User: The target is the Tsi6 domain-containing protein from Agarivorans, and the binder is a nanobody.
Target sequence: MNYSKLSASSGLALVEFSKKNISSIEEAIYDSILAQLTFISDEAKQGRNPRTSLPKGKTFTYGVLASRNFASPEELKLKGLLDEVTSHLYPEDYQ
Starting nanobody, the first reference: DVQLQASGGGSVQAGGSLRLSCVASQNTSTFLVVGWYRQVPGSQRERVALIVLTELIYAGSVEGRFTISRDNAKNSIYLQMNNLKPEDSAVYYCRAINGNVYWGQGTQVTVSS

Predicted starting complex, target first:
Amino acid sequence: MNYSKLSASSGLALVEFSKKNISSIEEAIYDSILAQLTFISDEAKQGRNPRTSLPKGKTFTYGVLASRNFASPEELKLKGLLDEVTSHLYPEDYQ
Amino acid sequence: DVQLQASGGGSVQAGGSLRLSCVASQNTSTFLVVGWYRQVPGSQRERVALIVLTELIYAGSVEGRFTISRDNAKNSIYLQMNNLKPEDSAVYYCRAINGNVYWGQGTQVTVSS
Repeated sequence: MNYSKLSASSGLALVEFSKKNISSIEEAIYDSILAQLTFISDEAKQGRNPRTSLPKGKTFTYGVLASRNFASPEELKLKGLLDEVTSHLYPEDYQ
Repeated sequence: DVQLQASGGGSVQAGGSLRLSCVASQNTSTFLVVGWYRQVPGSQRERVALIVLTELIYAGSVEGRFTISRDNAKNSIYLQMNNLKPEDSAVYYCRAINGNVYWGQGTQVTVSS
């Protein structure tokens, strides 16, 4: 796992998602994605694998949330930032 | 569980200044996103100022007048509000994210002309 690339991609996603106004009908979805991105970014900065740092029985859901809820051009651009995070979080699936 | 306590609101005349404080019940070093939002009755909450990692994000209406800062040694987030205008009147909320999302209780800011 490349922790530097994971930290950079999750950090960029975190910044871009934080620019959204949180009072929309999508607030719970954005809050969940932001919470997951902060967890991934913090773990990656510490040199820890976010996949093994999750509590037992927890999984990352940001990809499913984006796939089910994002459709506009602006939303698909944000989904692309999440796809970049996934490519570094699950590098075995991209090689 | 994390609790956020916001304070420092009050009444001030236009052109005045206020400093808001938000104290967390836990160490804030893991909060990668912290900031201030405001809400006027009947409107949606709007972003005022955020610290995201090392980046500062301000609403255009407050840029140059408001300054967000944090002091992790004091588990605190601050909003210095200068040159206040009547349109800045709102309930101000602090927010922090560390893998979970936390909101503080609001503090009222009232700016009279």
Structures and outcomes here are all computed; "better" and "worse" reflect predicted interface quality, not measured affinity. The first candidate carries one edit, L50Y. Does it leave binding intact?

Model: No, it is predicted to impair binding badly, so the reference stands. Counting sequentially along the chain, L50 is in the nanobody's CDR2, where it rests against the target's S18. With Y50 the model no longer gives a dependable placement, so no new contacts can be read. A likely reason is size: a bulky aromatic ring replaces a smaller aliphatic side chain.

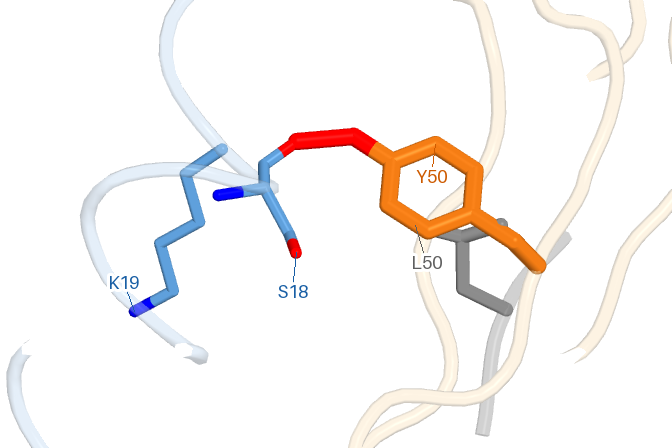
L50Y in close-up, with the old side chain in gray, the new one in orange and the target's S18 and K19 in blue. Each close-up shows one of several predicted models, with close polar atoms joined by dashes; some don't hold up in repeat predictions, and the text doesn't count them.

User: The next candidate combines two CDR3 edits, I97T and N100P. Relative to the reference, would the pair be expected to raise or lower binding to the target?

Model: Lower it, most likely, and by a lot; the reference is unchanged. I97 sits against the target's L34 and T38, while N100 only grazes A35. Neither new residue is placed reliably. Swapping greasy isoleucine for polar threonine probably hurts beside L34, but the edits came together, so this candidate can't divide the blame between them.

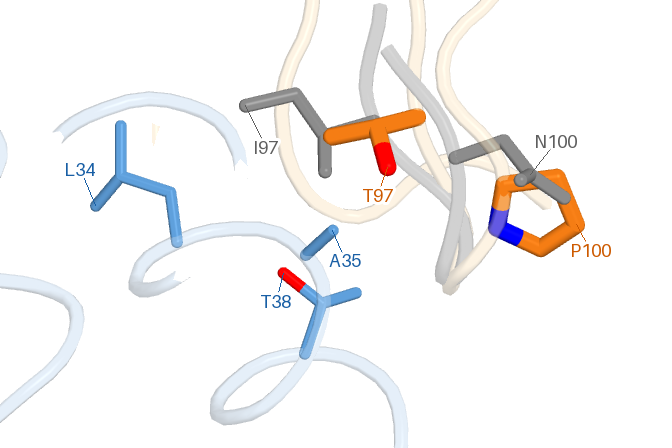
I97T and N100P in close-up, with the target's L34, A35 and T38.

User: Now R95Y, also in CDR3. Does it leave the binder binding the target better or worse than the reference?

Model: Worse, by prediction, so the reference stays. R95 forms a salt bridge with the target's D31. Y95 still reaches D31, but only through a hydrogen bond. Tyrosine is neutral, so the charge attraction to the acidic D31 is gone, which probably accounts for some of the loss. The nanobody's R47 also loses its hydrogen bond to the backbone of the target's K19.

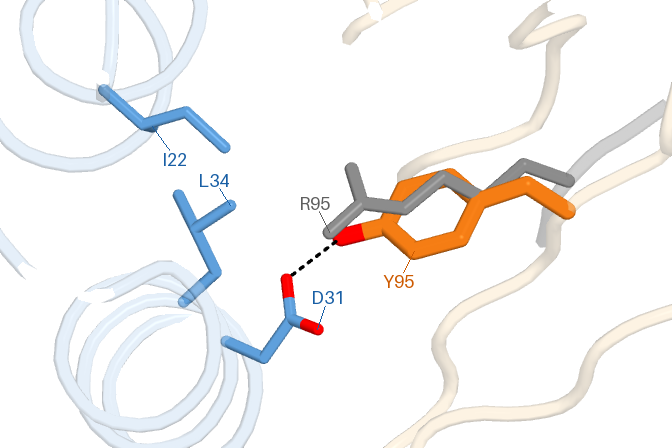
R95Y in close-up, with the target's I22, D31 and L34.

User: Next is a pair in CDR1, T30R with V34I. What is the direction of any change in binding to the target?

Model: Upward: binding is predicted to improve, and both edits carry forward into the new reference. The contacts don't say why. T30 had only a marginal touch on the target's D42, and R30 makes no lasting contact with the target. Position 34 has none before or after. Elsewhere, L50 even loses most of its hold on S18. The gain belongs to the pair, since neither edit is seen alone.

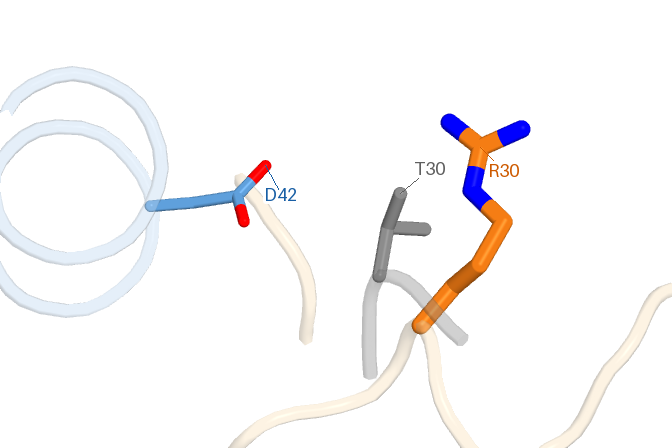
T30R, from the candidate that also carries V34I, in close-up with the target's D42.

User: On that new reference, take L32T in CDR1. Does it leave binding intact?

Model: No, the prediction is that it weakens binding, and the edit is dropped. L32 lies against the target's T38, S41 and D42. T32 keeps T38 and gains a hydrogen bond to D42, but gives up S41. Nearby, R47 and I57 pick up contacts with K19 and V15, while V52 loses S18. The likeliest cost is nonpolar surface, as threonine is smaller and more polar than leucine, and the new hydrogen bond doesn't seem to repay it.

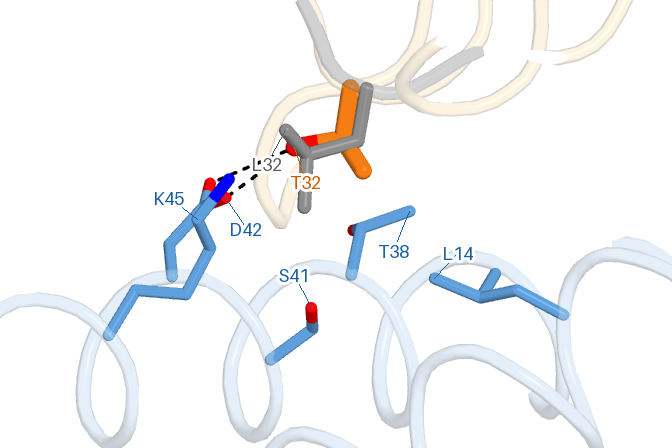
L32T in close-up, with the target's L14, T38, S41, D42 and K45.

User: The next edit is I57G, in CDR2. Would it be expected to raise or lower binding?

Model: Lower it, most likely, and severely; the reference holds. I57 covers the target's S18 and K19. Glycine has no side chain with which to do that, which probably explains much of the damage. The model offers no trustworthy position for G57, so its contacts remain unknown.

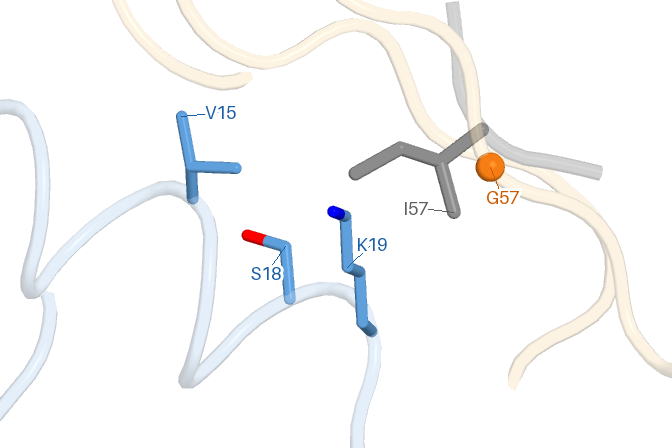
I57G in close-up, with the target's V15, S18 and K19.

User: Back to position 97, this time with I97N alone. Is the binder better or worse than the reference?

Model: Much worse, according to the prediction, so I97 stays. In the reference it nestles against the target's L34, A35 and T38. The modelled pose for N97 is too uncertain to interpret. Asparagine is polar, and probably a poor match for a patch that includes L34 and A35. Here the edit at 97 stands alone, so a change at this position is enough to cause a large predicted loss.

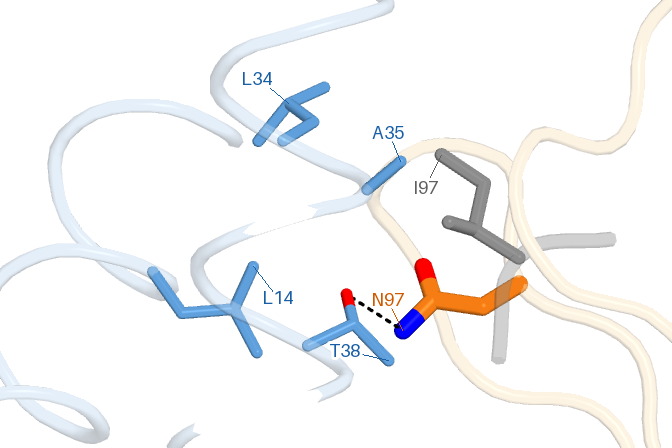
I97N in close-up, with the target's L14, L34, A35 and T38.

User: Consider L50F in CDR2. Which way does binding to the target move?

Model: Downward: binding is predicted to deteriorate, and L50 is kept. Contact alone would suggest otherwise. L50 has only a slight touch on the target's S18 in this reference, whereas F50 settles firmly against it, and the nanobody's R47 gains Y30. As with the tyrosine tried here earlier, a large aromatic ring may simply be too much for this spot.

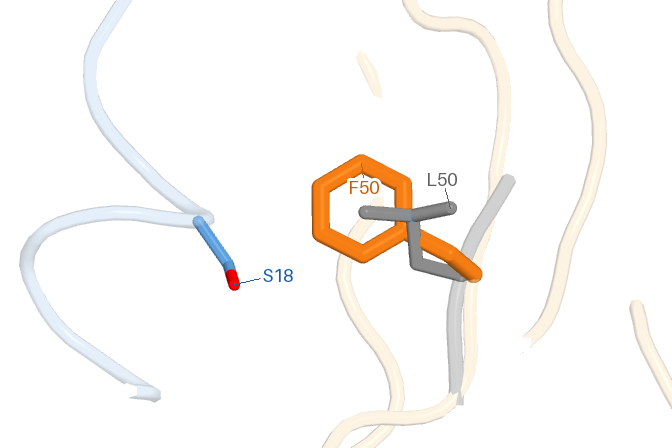
L50F in close-up, with the target's S18.

User: The next candidate has V52H, also in CDR2. Does that leave binding intact?

Model: No, it is expected to harm binding greatly, and the reference is retained. V52 sits among the target's L14, V15 and S18. Histidine is larger and more polar than valine, a probable mismatch with L14 and V15. No confident placement emerges for H52, so its actual contacts can't be described.

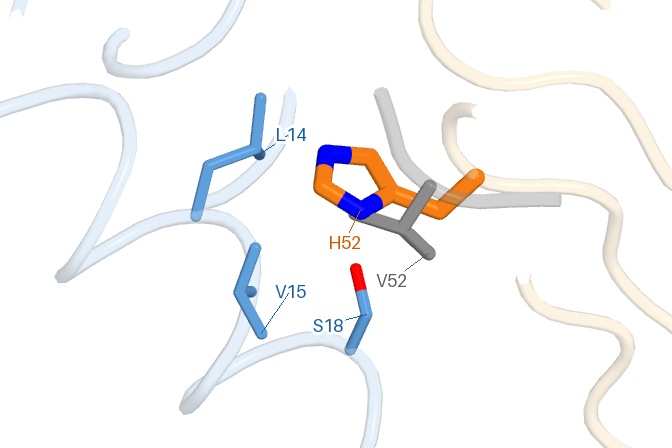
V52H in close-up, with the target's L14, V15 and S18.

User: Now V33L, in CDR1. Relative to the reference, would it be expected to raise or lower binding?

Model: Raise it, most likely, so L33 joins the reference. V33 touches the target's L14; the longer L33 instead meets L34, another leucine. R47 also gains contact with K19. A larger nonpolar side chain beside a nonpolar residue is a reasonable explanation, though the change at R47 may contribute.

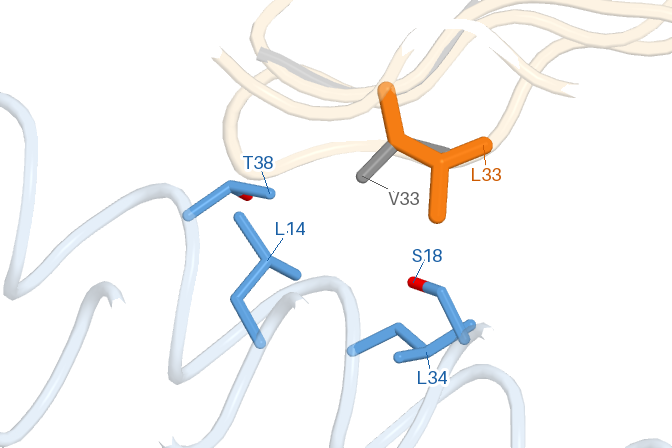
V33L in close-up, with the target's L14, S18, L34 and T38.

User: With L33 in place, try R95K in CDR3. Better or worse than the reference?

Model: Better, by prediction, and K95 becomes part of the reference. Both side chains are positively charged, and both form a salt bridge with the target's D31. That shared charge can explain why the edit is tolerated, but not why lysine comes out ahead. The listed contacts leave that advantage unexplained.

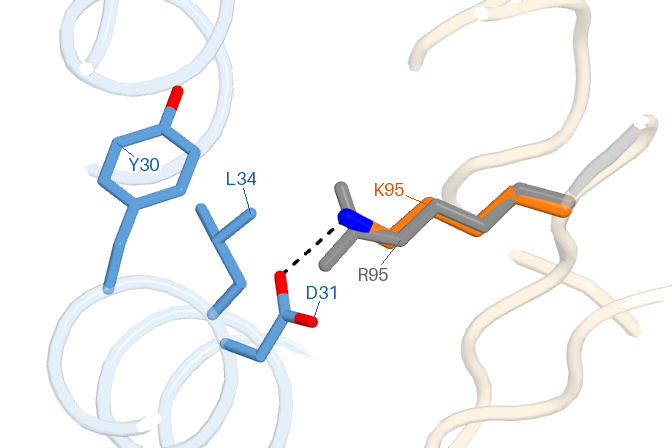
R95K in close-up, with the target's Y30, D31 and L34.

User: Position 52 comes up again, now with V52I. What direction does predicted binding take?

Model: Downward, and steeply; V52 remains. I52 keeps all three of valine's neighbors on the target, L14, V15 and S18. The one recorded loss is nearby, where the nanobody's E55 no longer rests on V15. That hardly seems enough for so large a predicted drop. Isoleucine is slightly bulkier than valine, so space may be tight here, but the contacts don't settle it.

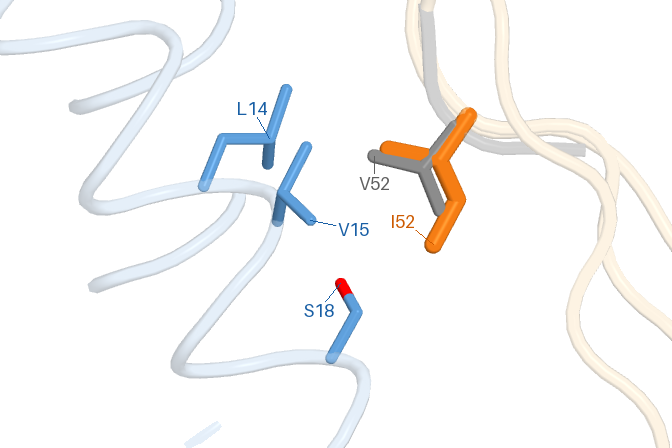
V52I in close-up, with the target's L14, V15 and S18.

User: Next comes V101D, in CDR3. Does it leave binding intact?

Model: No, it is predicted to damage binding heavily, and V101 is kept. V101 lies against the target's D31. Aspartate would bring a second negative charge close to that acidic residue, so repulsion is a plausible cause. The variant has no reliable pose of its own, which means the clash of charges is inferred rather than seen.

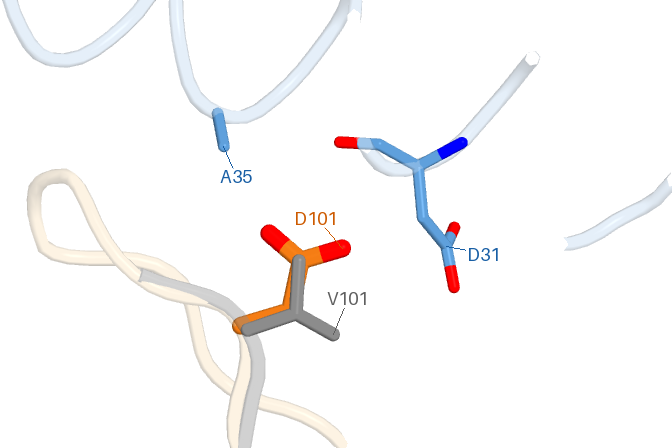
V101D, laid onto the earlier design's pose, with the target's D31 and A35.

User: Take G99L, again in CDR3. Would binding be expected to rise or fall?

Model: Fall, most likely, and sharply, so the reference keeps its glycine. The backbone of G99 hydrogen-bonds to the target's T38. In the variant that bond is missing and L99 leans on F39 instead; E55 also loses V15. The added side chain probably disturbs the close backbone approach that glycine allows.

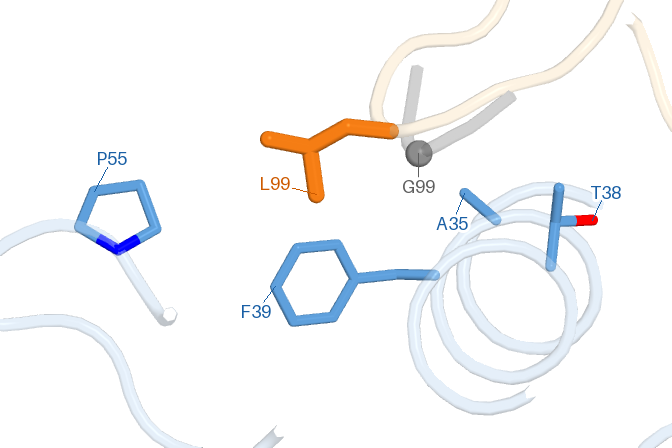
G99L in close-up, with the target's A35, T38, F39 and P55.

User: Another edit at position 32 is L32H. Does it leave the binder better or worse than the reference?

Model: Worse, the model suggests, and L32 stays. In the current reference, L32 touches the target's L14, T38 and D42. H32 holds on to T38 and D42 but loses L14. Histidine is more polar than leucine, so poorer nonpolar packing is the likely reason, in line with the threonine result here.

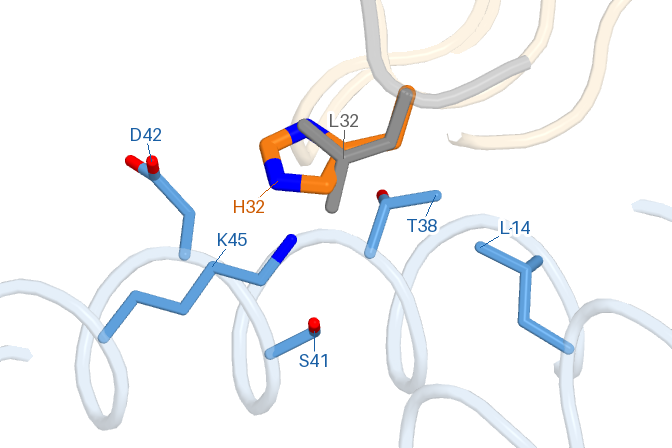
L32H in close-up, with the target's L14, T38, S41, D42 and K45.

User: And I97K, which puts a charge at position 97? Which way is binding expected to go?

Model: Down, with a large predicted loss, so I97 is retained. The isoleucine packs against the target's L34, A35 and T38. Lysine's charge probably fits poorly beside L34 and A35. The pose of K97 is not dependable enough to show where the side chain goes.

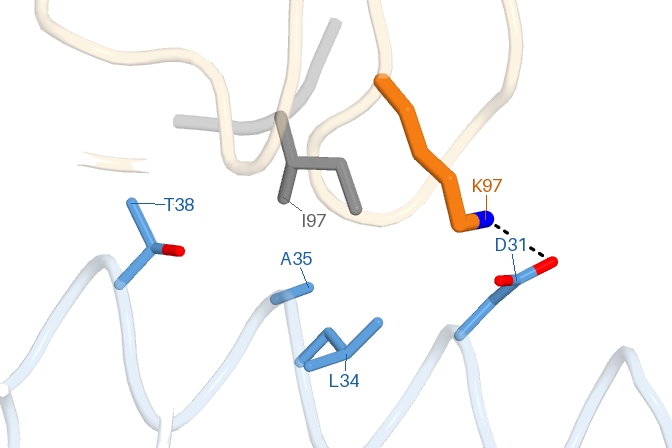
I97K in close-up, with the target's D31, L34, A35 and T38.

User: G99A adds a methyl group. Does it leave binding intact?

Model: No, binding is predicted to weaken, though less drastically than with leucine, and G99 stays. The backbone hydrogen bond to the target's T38 disappears, and A99 packs against F39. Even this smallest of side chains seems to be enough to upset the arrangement.

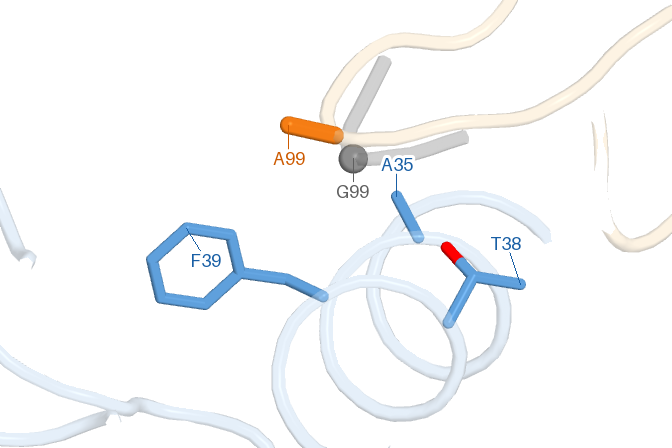
G99A in close-up, with the target's A35, T38 and F39.

User: Now I57F in CDR2. Would it be expected to raise or lower binding to the target?

Model: Lower it, most likely, so I57 remains. F57 still covers the target's K19 but lets go of S18, and E55 loses V15. R47 gains a hydrogen bond to the backbone of F17, which evidently doesn't compensate. Phenylalanine is nonpolar too, so the trouble is more likely its bulk or flat shape.

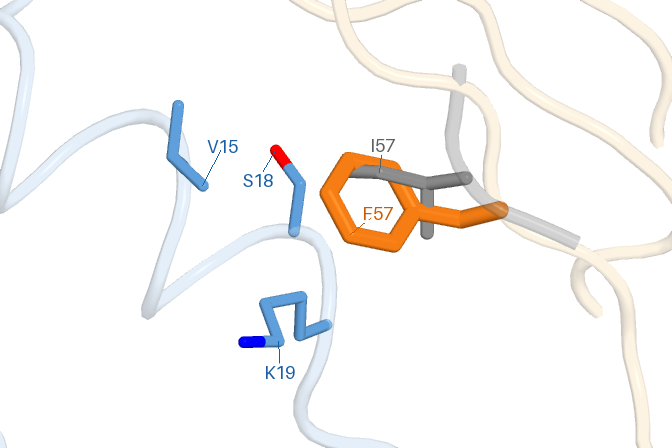
I57F in close-up, with the target's V15, S18 and K19.

User: Returning to position 99, consider G99T. Better or worse than the reference?

Model: Much worse, in the prediction, and the glycine is kept. T99 follows the other edits here: the backbone hydrogen bond to the target's T38 is lost, and the side chain packs on F39. V52 also lets go of S18. Once again, a side chain at this position probably gets in the way.

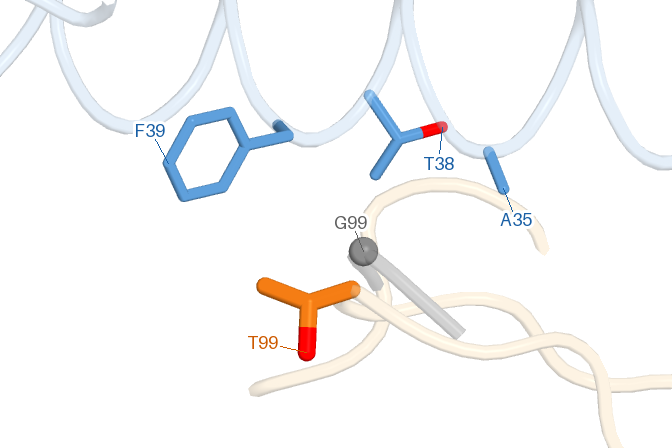
G99T in close-up, with the target's A35, T38 and F39.

User: Which design is the overall best?

Model: The reference that took in R95K. It differs from the start by T30R, V33L, V34I and R95K, and is predicted to bind far better than the starting nanobody.
Best design: DVQLQASGGGSVQAGGSLRLSCVASQNTSRFLLIGWYRQVPGSQRERVALIVLTELIYAGSVEGRFTISRDNAKNSIYLQMNNLKPEDSAVYYCKAINGNVYWGQGTQVTVSS

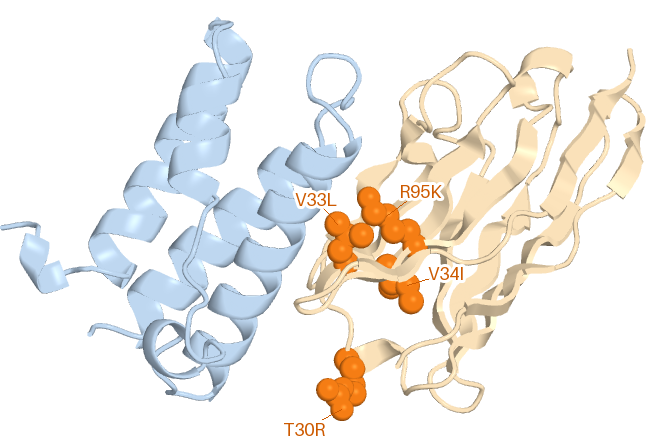
The whole complex, with the target in pale blue, the nanobody in pale orange and the side chains that differ from the start as orange spheres.

User: What does this target want from a binder?

Model: The predictions favor a mostly nonpolar surface with a few well-placed charges. In CDR3, position 97 wants a greasy side chain such as isoleucine against the target's L34, A35 and T38; asparagine and lysine each do badly there alone, and threonine does badly alongside N100P. Position 95 wants a positive charge facing D31, with lysine favored over arginine and neutral tyrosine worse. Position 99 wants glycine, whose backbone bonds to T38; alanine, threonine and leucine all lose that bond. Position 101 favors valine over an acid next to D31.

In CDR2, keep V52 against L14, V15 and S18, since even isoleucine is predicted to cost a great deal. Keep I57 over S18 and K19, where glycine is too little and phenylalanine seems too much. Avoid large aromatics at position 50. In CDR1, leucine suits position 32 better than threonine or histidine, and leucine beats valine at 33. T30R and V34I help as a pair, for reasons the contacts don't reveal.

The final model also shows the nanobody's R45 in a salt bridge with the target's E27, R47 bonding to the backbone of S18 and K19, and L53 packed on G11 and L14. None of these three was varied, so they are sensible to preserve, but their importance is untested.